Researcher: The surface in question, on a DUF5615 domain-containing protein from Clostridia, spans a strand, neighbouring helices and a loop. The binder is a nanobody, and both chains are numbered sequentially, with no antibody numbering scheme.

The target sequence: MNFVADESVDRDIVIAIRSSGHMVTYVAEMEPGITDEVVLNLANKLQAVLITSDKDFGEIVFRQGRVAAGVVLVRLMALSQETKARLVAGELNKHLDELRGAFSVITRNRLRIRKMR

The starting nanobody: QVQLQESGGGLVQAGGSLRLSCAASGRTIENLIIGWFRQAPGKEREFVAAVMAIIGRTYYADSVKGRFTISRDNAKNTVFLQMNSLKPEDTAVYYCAGQELNGNPRREEYYAYWGKGTQVTVSS

A model of the two together, with the target as the first chain:
């Protein structure tokens, strides 16, 4: 599956998703100054799910339908980078066929999924 | 699979210009990052420039900024490296390389597809 991760996503999470066999375009590996508009355009051109840890950005993007393939919001606190990475990769792989067109939130305890009508 | 073939290498005097081409076949470059790396005798291969073909975003090593320009023509399935103000230290074998949109444009270990290289020699 194709993902675009914005700069709010930890590098170890991106590495773990890639190691699971997914394509992740990671904005933090690009030059500084890439705007949110460029990120959203890239996600749609790639038909990629947006991954972000920025709650307000993720919710606005999904509510406005800015990313057709869907949004994954990562809300993980007080965990090691290694544990966050394994948890995110594990949850994405378990629910892969449910991510498209959805707003999915990953917390310590579960994945919550909300479809747009 | 994508195959990459470089052309345009040669001998040029210091201060001169050279234009390298990287023609791709087998797949469109539009969903790839295409980069140029170079290796001088006795040195490790180093990053020169890259372009994310889908949006045209470019990346440069500090040593070539302002002198080299990378560009792409998605319709021709080709990437170009315009090298101006060439110096003897630019002498190297130049490699075109490609990667999926799944890695760092500057890091050689993310590139899965490699051309055979073309020699660029800059004389004093």
């Amino acid at each position: 599956m194709n993902f675009v991760a914005d700069e709010s996503v930890d590098r170890d999470i991106v590495i773990a998703i890639r190691s699971s066999g997914h394509m992740v375009t990671y904005v933090a590996e690009m030059e500084p100054g890439i705007t949110d508009e460029v990120v959203l355009n890239l996600a749609n051109k790639l038909q990629a799910v947006l991954i972000t840890s920025d709650k307000d950005f993720g919710e606005i993007v999904f509510r406005q339908g800015r990313v057709a393939a869907g949004v994954v919001l990562v809300r993980l606190m007080a965990l090691s980078q290694e544990t966050k990475a394994r948890l995110v990769a594990g949850e994405l792989n378990k629910h892969l066929d449910e991510l498209r067109g959805a707003f999915s939130v990953i917390t310590r305890n579960r994945l919550r999924i909300r479809k747009m009508r | 699979q994508v195959q990459l073939q470089e052309s345009g290498g040669g001998l040029v005097q210091a201060g001169g210009s050279l234009r390298l081409s990287c023609a791709a076949s087998g797949r469109t470059i539009e969903n790839l990052i295409i980069g140029w790396f170079r290796q001088a005798p006795g040195k490790e291969r180093e990053f020169v420039a890259a372009v994310m073909a889908i949006i045209g975003r470019t990346y440069y090593a500090d040593s070539v900024k302002g002198r080299f320009t990378i560009s792409r023509d998605n319709a021709k399935n080709t990437v170009f490296l315009q090298m101006n103000s060439l110096k003897p230290e630019d002498t190297a074998v130049y490699y075109c390389a490609g990667q999926e949109l799944n890695g760092n444009p500057r890091r050689e270990e993310y590139y899965a597809y490699w051309g055979k290289g073309t020699q660029v020699t800059v004389s004093s």

Modeller: Every structure and effect I describe is computed by a model, and none is measured. Each trial is compared with the parent sequence, meaning the best design up to that point.

Researcher: Would I regret ordering I55V in CDR2 with N102G and N104S in CDR3?

Modeller: Probably; predicted binding gets worse. All three changes shorten or remove a side chain. Neither the starting nanobody nor this variant settles convincingly on the target, so there are no contacts to explain the drop.

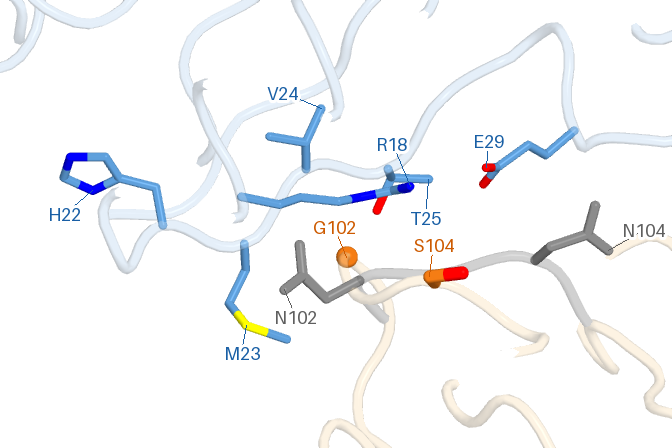
The binder's N102G and N104S are shown near target Arg18, Met23 and Glu29, with old side chains gray, new ones orange and target residues blue. Dashes in these pictures mark polar contacts in a single prediction; the text goes by what most predictions agree on, which may be fewer bonds.

Researcher: Do M52I and R57H, both in CDR2, improve binding, or are they a liability?

Modeller: They improve predicted binding and go into the parent sequence. The nanobody now has a credible placement, with its Ile52 against the target's Met30 and its His57 against the target's Val38. A branched hydrocarbon and a compact ring plausibly suit those nonpolar partners better than the long, flexible originals, though I can't divide the credit.

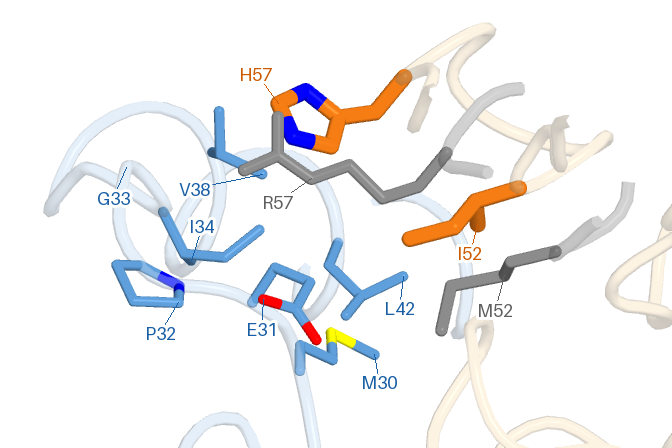
The binder's M52I and R57H are shown with target Met30, Glu31, Val38 and Leu42.

Researcher: Quick sanity check on T28S in CDR1: gain, loss, or wash?

Modeller: A predicted wash, so the parent sequence stands. Neither threonine nor serine makes lasting contact with the target, which is probably why the missing methyl group hardly matters.

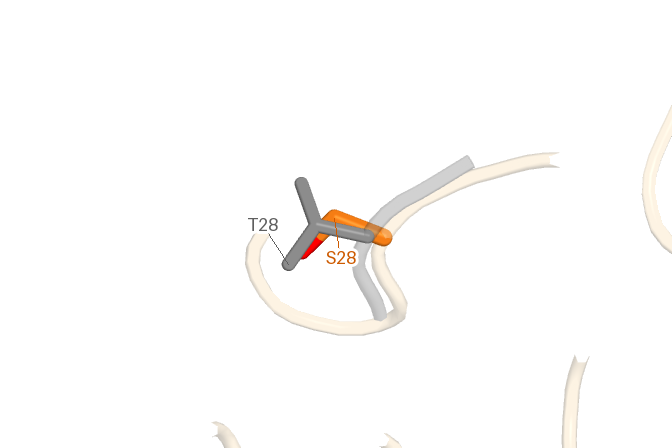
The binder's T28S is shown, with no target residue close enough to draw.

Researcher: Is A53V in CDR2 something I'd regret, binding-wise?

Modeller: Not really; expected binding is about the same, and Ala53 stays. It sits next to the binder's Ile52, but neither alanine nor valine engages the target consistently. The extra nonpolar bulk apparently finds no partner.

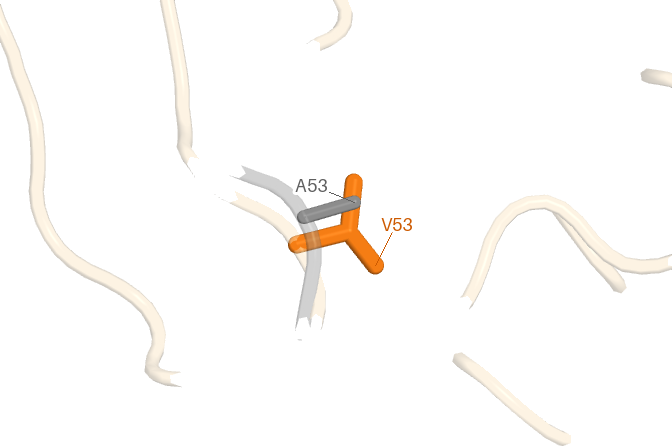
The binder's A53V is shown, with no target residue within drawing range.

Researcher: Would I54T in CDR2 and G103S in CDR3 help or hurt?

Modeller: They're predicted to hurt. In the parent sequence, Ile54 rests on the target's helical Lys45 and Leu46, while Gly103 grazes the target's Glu29. The variant has no reliable placement. Threonine may be too small and polar for leucine and the hydrocarbon stem of lysine, or serine may disturb a loop that needs glycine's flexibility.

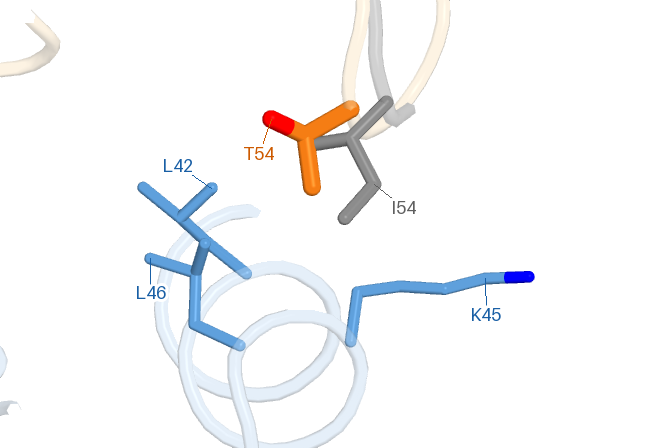
The binder's I54T is shown with target Leu42, Lys45 and Leu46.

Researcher: I52T and Y59F in CDR2, plus P105R in CDR3: gain, loss, or wash?

Modeller: A large predicted loss. The binder's Ile52 and Pro105 both lie against the target's Met30, and its Tyr59 against the target's Glu31. After the changes, the model can't place the nanobody with confidence. Giving methionine polar and charged neighbours is a plausible cause, though the tyrosine's hydroxyl disappears too.

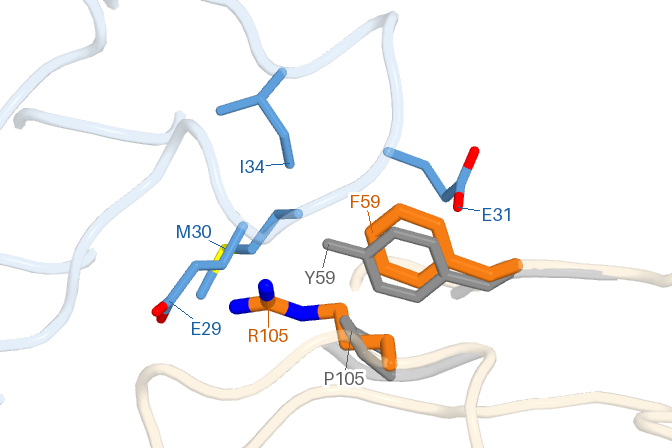
The binder's P105R and Y59F are shown near target Met30 and Glu31, with the variant laid onto the parent sequence's pose.

Researcher: Would I regret Y59M on its own?

Modeller: No, it improves predicted binding and joins the parent sequence. Tyr59 leaned on the target's Glu31, whereas Met59 reaches both that residue and Met30. In this setting, a flexible nonpolar chain may follow the surface more closely. Over in CDR3, the binder's Asn102 also gains contact with the target's Met23 and a hydrogen bond to the backbone of its Val24, so the benefit may be partly indirect.

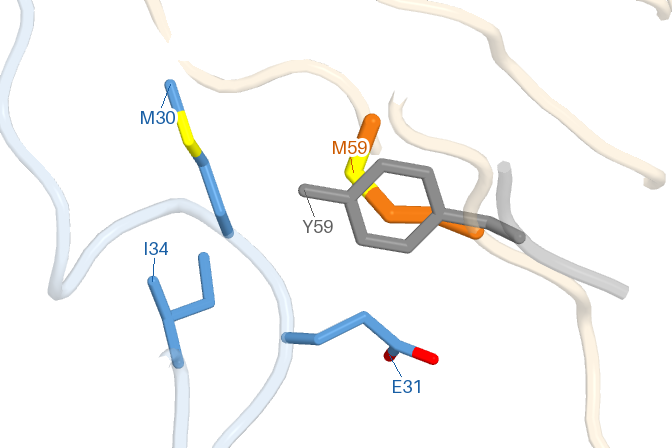
The binder's Y59M is shown with target Met30, Glu31 and Ile34.

Researcher: Are N102I and Y110F, both in CDR3, an improvement or a liability?

Modeller: A serious liability in the prediction. The binder's Asn102 hydrogen-bonds to the target's Arg18 and Val24 backbone, and lies against Arg18 and Met23. Ile102 only brushes the target's Arg18, Val24 and Glu29, and the binder's His57 loses touch with the target's Ile34. Position 110 has no stable contact either way. I infer that isoleucine isn't seated well enough in this variant to make up for the lost hydrogen bonds.

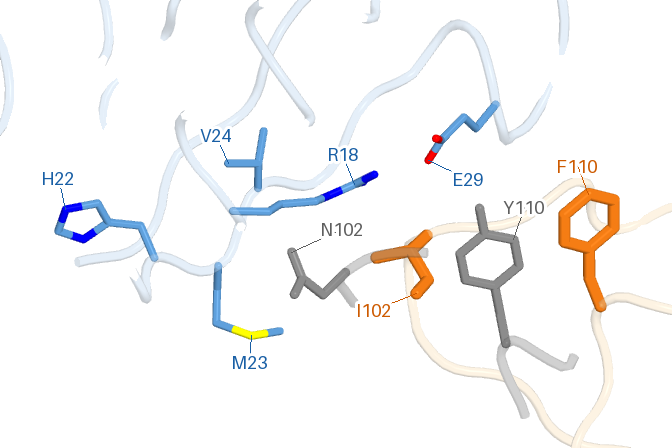
The binder's N102I and Y110F are shown, along with target Arg18, Met23, Val24 and Glu29.

Researcher: What about M59Y together with N102I and Y110F: gain, loss, or wash?

Modeller: A large computed loss, with no dependable placement. The binder gives up Met59's contact with the target's Met30 along with Asn102's hydrogen-bonding side chain. That may loosen both loops at once, but there are no new contacts to check the idea against.

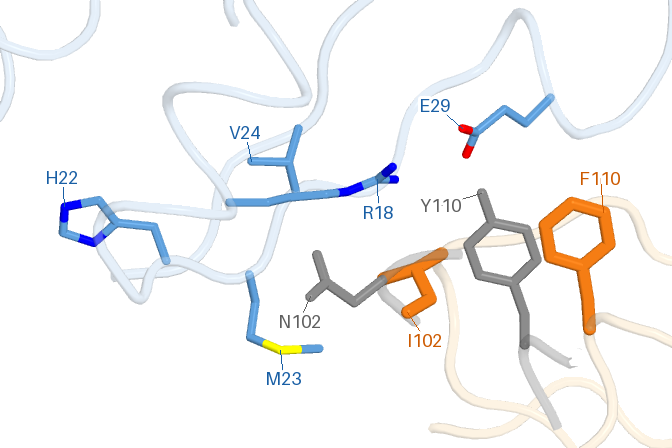
The binder's N102I and Y110F are shown, along with target Arg18, His22, Met23 and Val24.

Researcher: Would I regret ordering T28S, M59Y and N102I together?

Modeller: Probably; predicted binding gets much worse. The binder's Ser28 stays out of the interface, and Tyr59 touches the target's Glu31 without reaching Met30. Ile102 keeps a backbone hydrogen bond and packing with the target's Arg18, but the contacts with Met23 and Val24 are gone. Both loops seem to lose some grip without compensation.

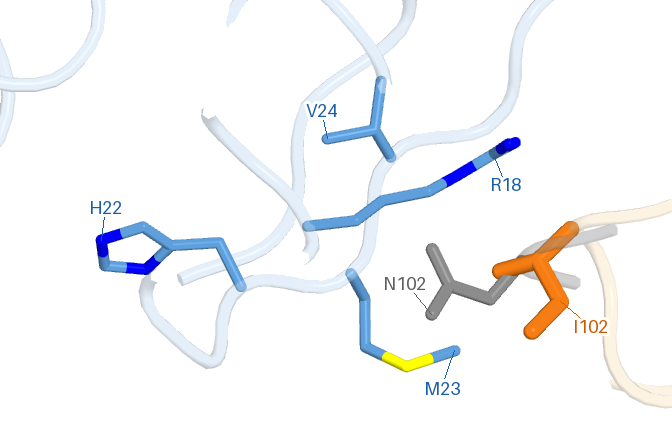
The binder's N102I is shown with target Arg18, His22, Met23 and Val24.

Researcher: Do I52M and I55R in CDR2 improve binding or work against it?

Modeller: They're predicted to work strongly against it. In the parent sequence, Ile52 meets the target's Met30, and Ile55 nestles among its helical Asn41, Leu42 and Lys45. The variant's placement is uncertain. Arginine may be a poor fit beside a leucine and a like-charged lysine, but the return to Met52 could also contribute.

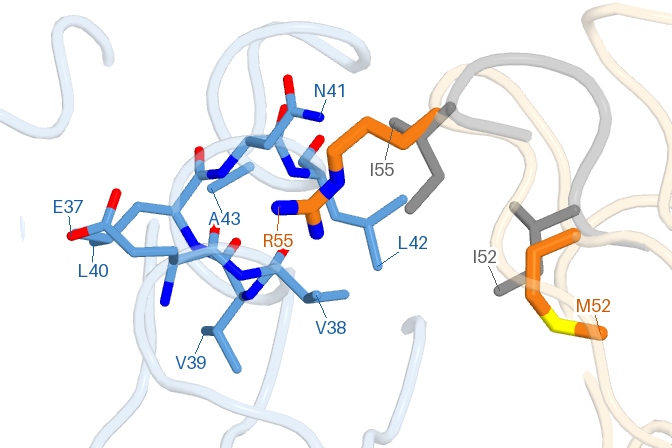
The binder's I55R and I52M are shown near target Val38, Asn41 and Leu42, with the variant laid onto the parent sequence's pose.

Researcher: Quick check on M59Y and N102I with Q99M in CDR3: gain, loss, or wash?

Modeller: A large predicted gain, and all three enter the parent sequence. The binder's Tyr59 and His57 now hydrogen-bond to the target's Glu31, and the backbone of Gly103 to the target's Glu29. Ile102 gives up asparagine's hydrogen bonds but lies against the target's Arg18 and Met23. This apparently outweighs the loss of binder Ile52's packing on Met30, His57's on Ile34, and Leu101's backbone hydrogen bond to Thr25.

M59Y and N102I fared badly alongside T28S or Y110F, which points toward Q99M as the difference. Yet position 99 has no persistent target contact before or after, so its contacts don't explain the result. Methionine might reshape CDR3 from within, but it isn't tried alone.

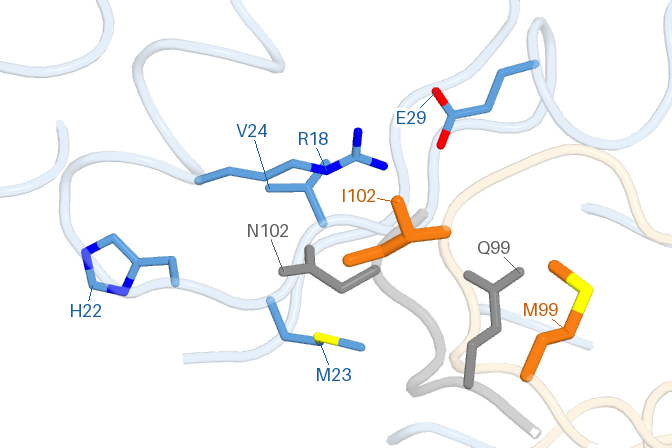
The binder's N102I and Q99M are shown, along with target Arg18, Met23, Val24 and Glu29.

Researcher: Are L101S and G103Y in CDR3 changes I'd regret?

Modeller: Probably; expected binding falls sharply. The binder's Leu101 bridges Thr25 on the target's strand and Leu46 on its helix, while Gly103 bonds through its backbone to the target's Glu29. The variant finds no convincing placement. Serine is likely too small and polar for that bridge, and tyrosine may obstruct the backbone's approach.

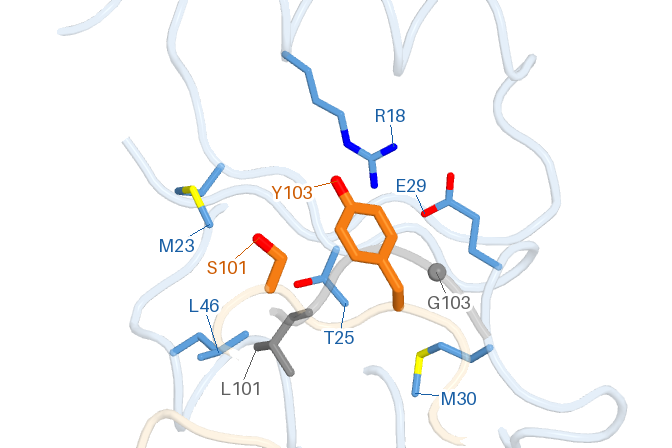
The binder's L101S and G103Y are shown with target Thr25, Glu29, Met30 and Leu46.

Researcher: Would I52T, I102M and G103A be an asset or a liability?

Modeller: A major predicted liability, leaving no trustworthy placement. The binder's Ile52 now only skims the target's Met30 and Leu42, so I suspect the CDR3 changes more. Methionine may sit less firmly than Ile102 on the target's Arg18 and Met23, and even alanine could distort the backbone that Gly103 presents to the target's Glu29.

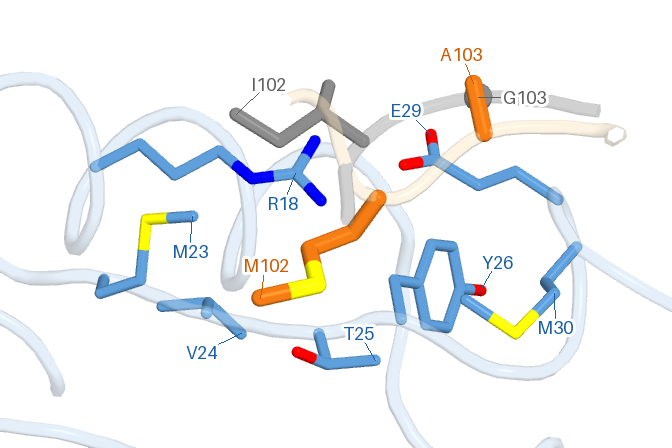
The binder's I102M and G103A are shown near target Arg18, Met23 and Glu29, with the variant laid onto the parent sequence's pose.

Researcher: I55V with G103F: gain, loss, or wash?

Modeller: A large modelled loss, and the placement becomes uncertain. Valine offers less surface than the binder's Ile55 to the target's Asn41, Leu42 and Lys45, and phenylalanine adds bulk beside the target's Glu29. Serine, tyrosine, alanine and phenylalanine at binder position 103 all appear in losing variants. That suggests a need for glycine, although each comes with other changes.

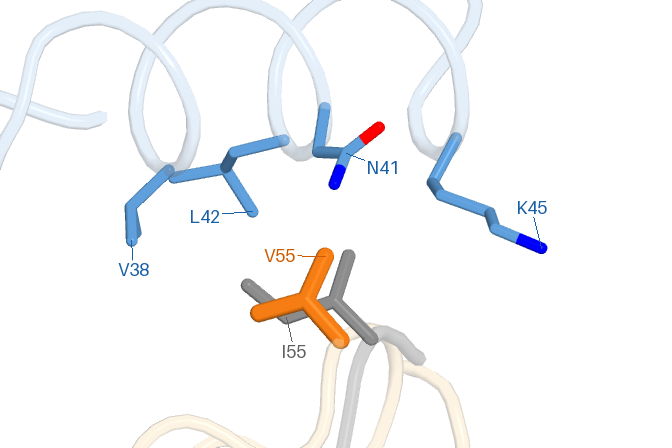
The binder's I55V is shown with target Val38, Asn41, Leu42 and Lys45.

Researcher: Would I regret I54V, L101F and P105Q?

Modeller: Probably; predicted binding is much worse. The binder's Val54 keeps the target's Lys45 but loses Leu46. Phe101 retains leucine's contacts with the target's Thr25 and Leu46 and adds a backbone hydrogen bond to Arg18. Gln105 leaves the target's Met30, where proline sat, to touch Glu31 and bond to its backbone.

Elsewhere, binder Ile52 regains Met30, Asn104 bonds to the Glu29 backbone and Arg106 touches Glu31. However, the binder's His57 and Tyr59 both lose their hydrogen bonds to Glu31. The new contacts seem a poor exchange for those bonds and the original nonpolar fit.

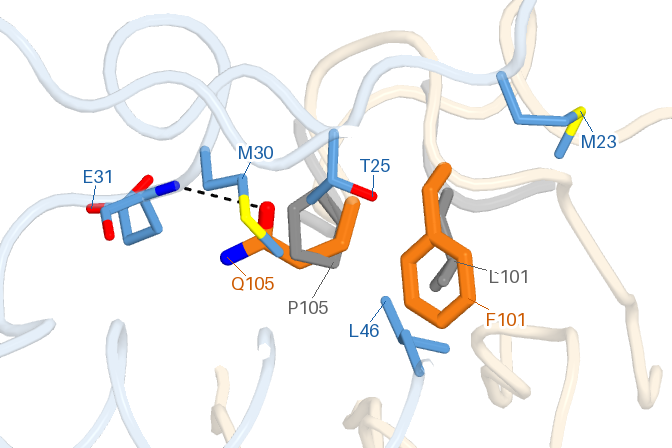
The binder's L101F and P105Q are shown with target Thr25, Met30, Glu31 and Leu46.

Researcher: Does P105R alone improve binding, or is it a liability?

Modeller: It's a large predicted liability, and here a single change is responsible. The binder's Pro105 rests on the target's Met30, while the arginine variant has no secure placement. Proline probably supplies both a compact nonpolar surface and loop stiffness, which neither arginine nor glutamine reproduces. The target's nearby glutamates aren't enough to make a positive charge pay off.

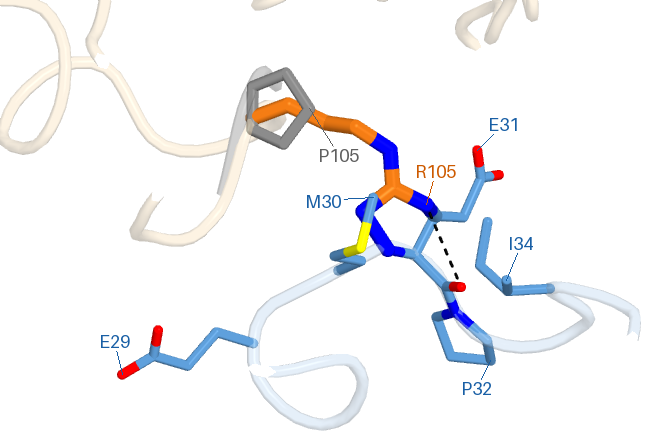
The binder's P105R is shown with target Glu29, Met30, Glu31 and Ile34.

Researcher: Which design comes out best overall?

Modeller: The one carrying M52I, R57H, Q99M and N102I, with position 59 back at its original tyrosine. Its predicted binding is far better than the start's, though the modelled interface is only moderately confident.

Its sequence: QVQLQESGGGLVQAGGSLRLSCAASGRTIENLIIGWFRQAPGKEREFVAAVIAIIGHTYYADSVKGRFTISRDNAKNTVFLQMNSLKPEDTAVYYCAGMELIGNPRREEYYAYWGKGTQVTVSS

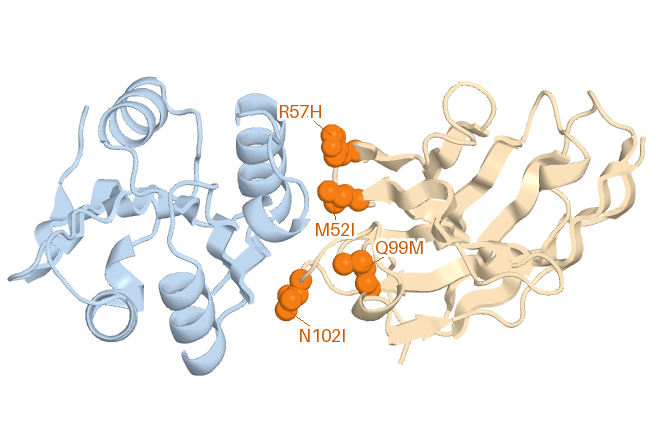
The whole final complex is shown with the target pale blue, the binder pale orange and side chains that differ from the start as orange spheres.

Researcher: So what does this target want from a binder?

Modeller: The predictions favor nonpolar side chains with a few well-placed hydrogen bonds. In the binder's CDR2, that means Ile54 and Ile55 on the target helix bearing Asn41, Leu42, Lys45 and Leu46. His57 and Tyr59 supply rings that hydrogen-bond to the target's Glu31, with His57 also covering Val38.

In CDR3, they favor Leu101 across the target's Thr25 and Leu46, Gly103 with its backbone toward Glu29, and Pro105 on Met30. Ile102 suits the target's Arg18 and Met23, but is favored only in the design that also has Met99, so I'd keep those together, along with Ile52.

They argue against smaller or polar replacements for the binder's Ile54, Ile55 and Leu101, any side chain at 103, and losing the hydrogen bonds to the target's Glu31, though that evidence comes from combined changes. The clearest single thing to avoid is arginine in place of the binder's Pro105.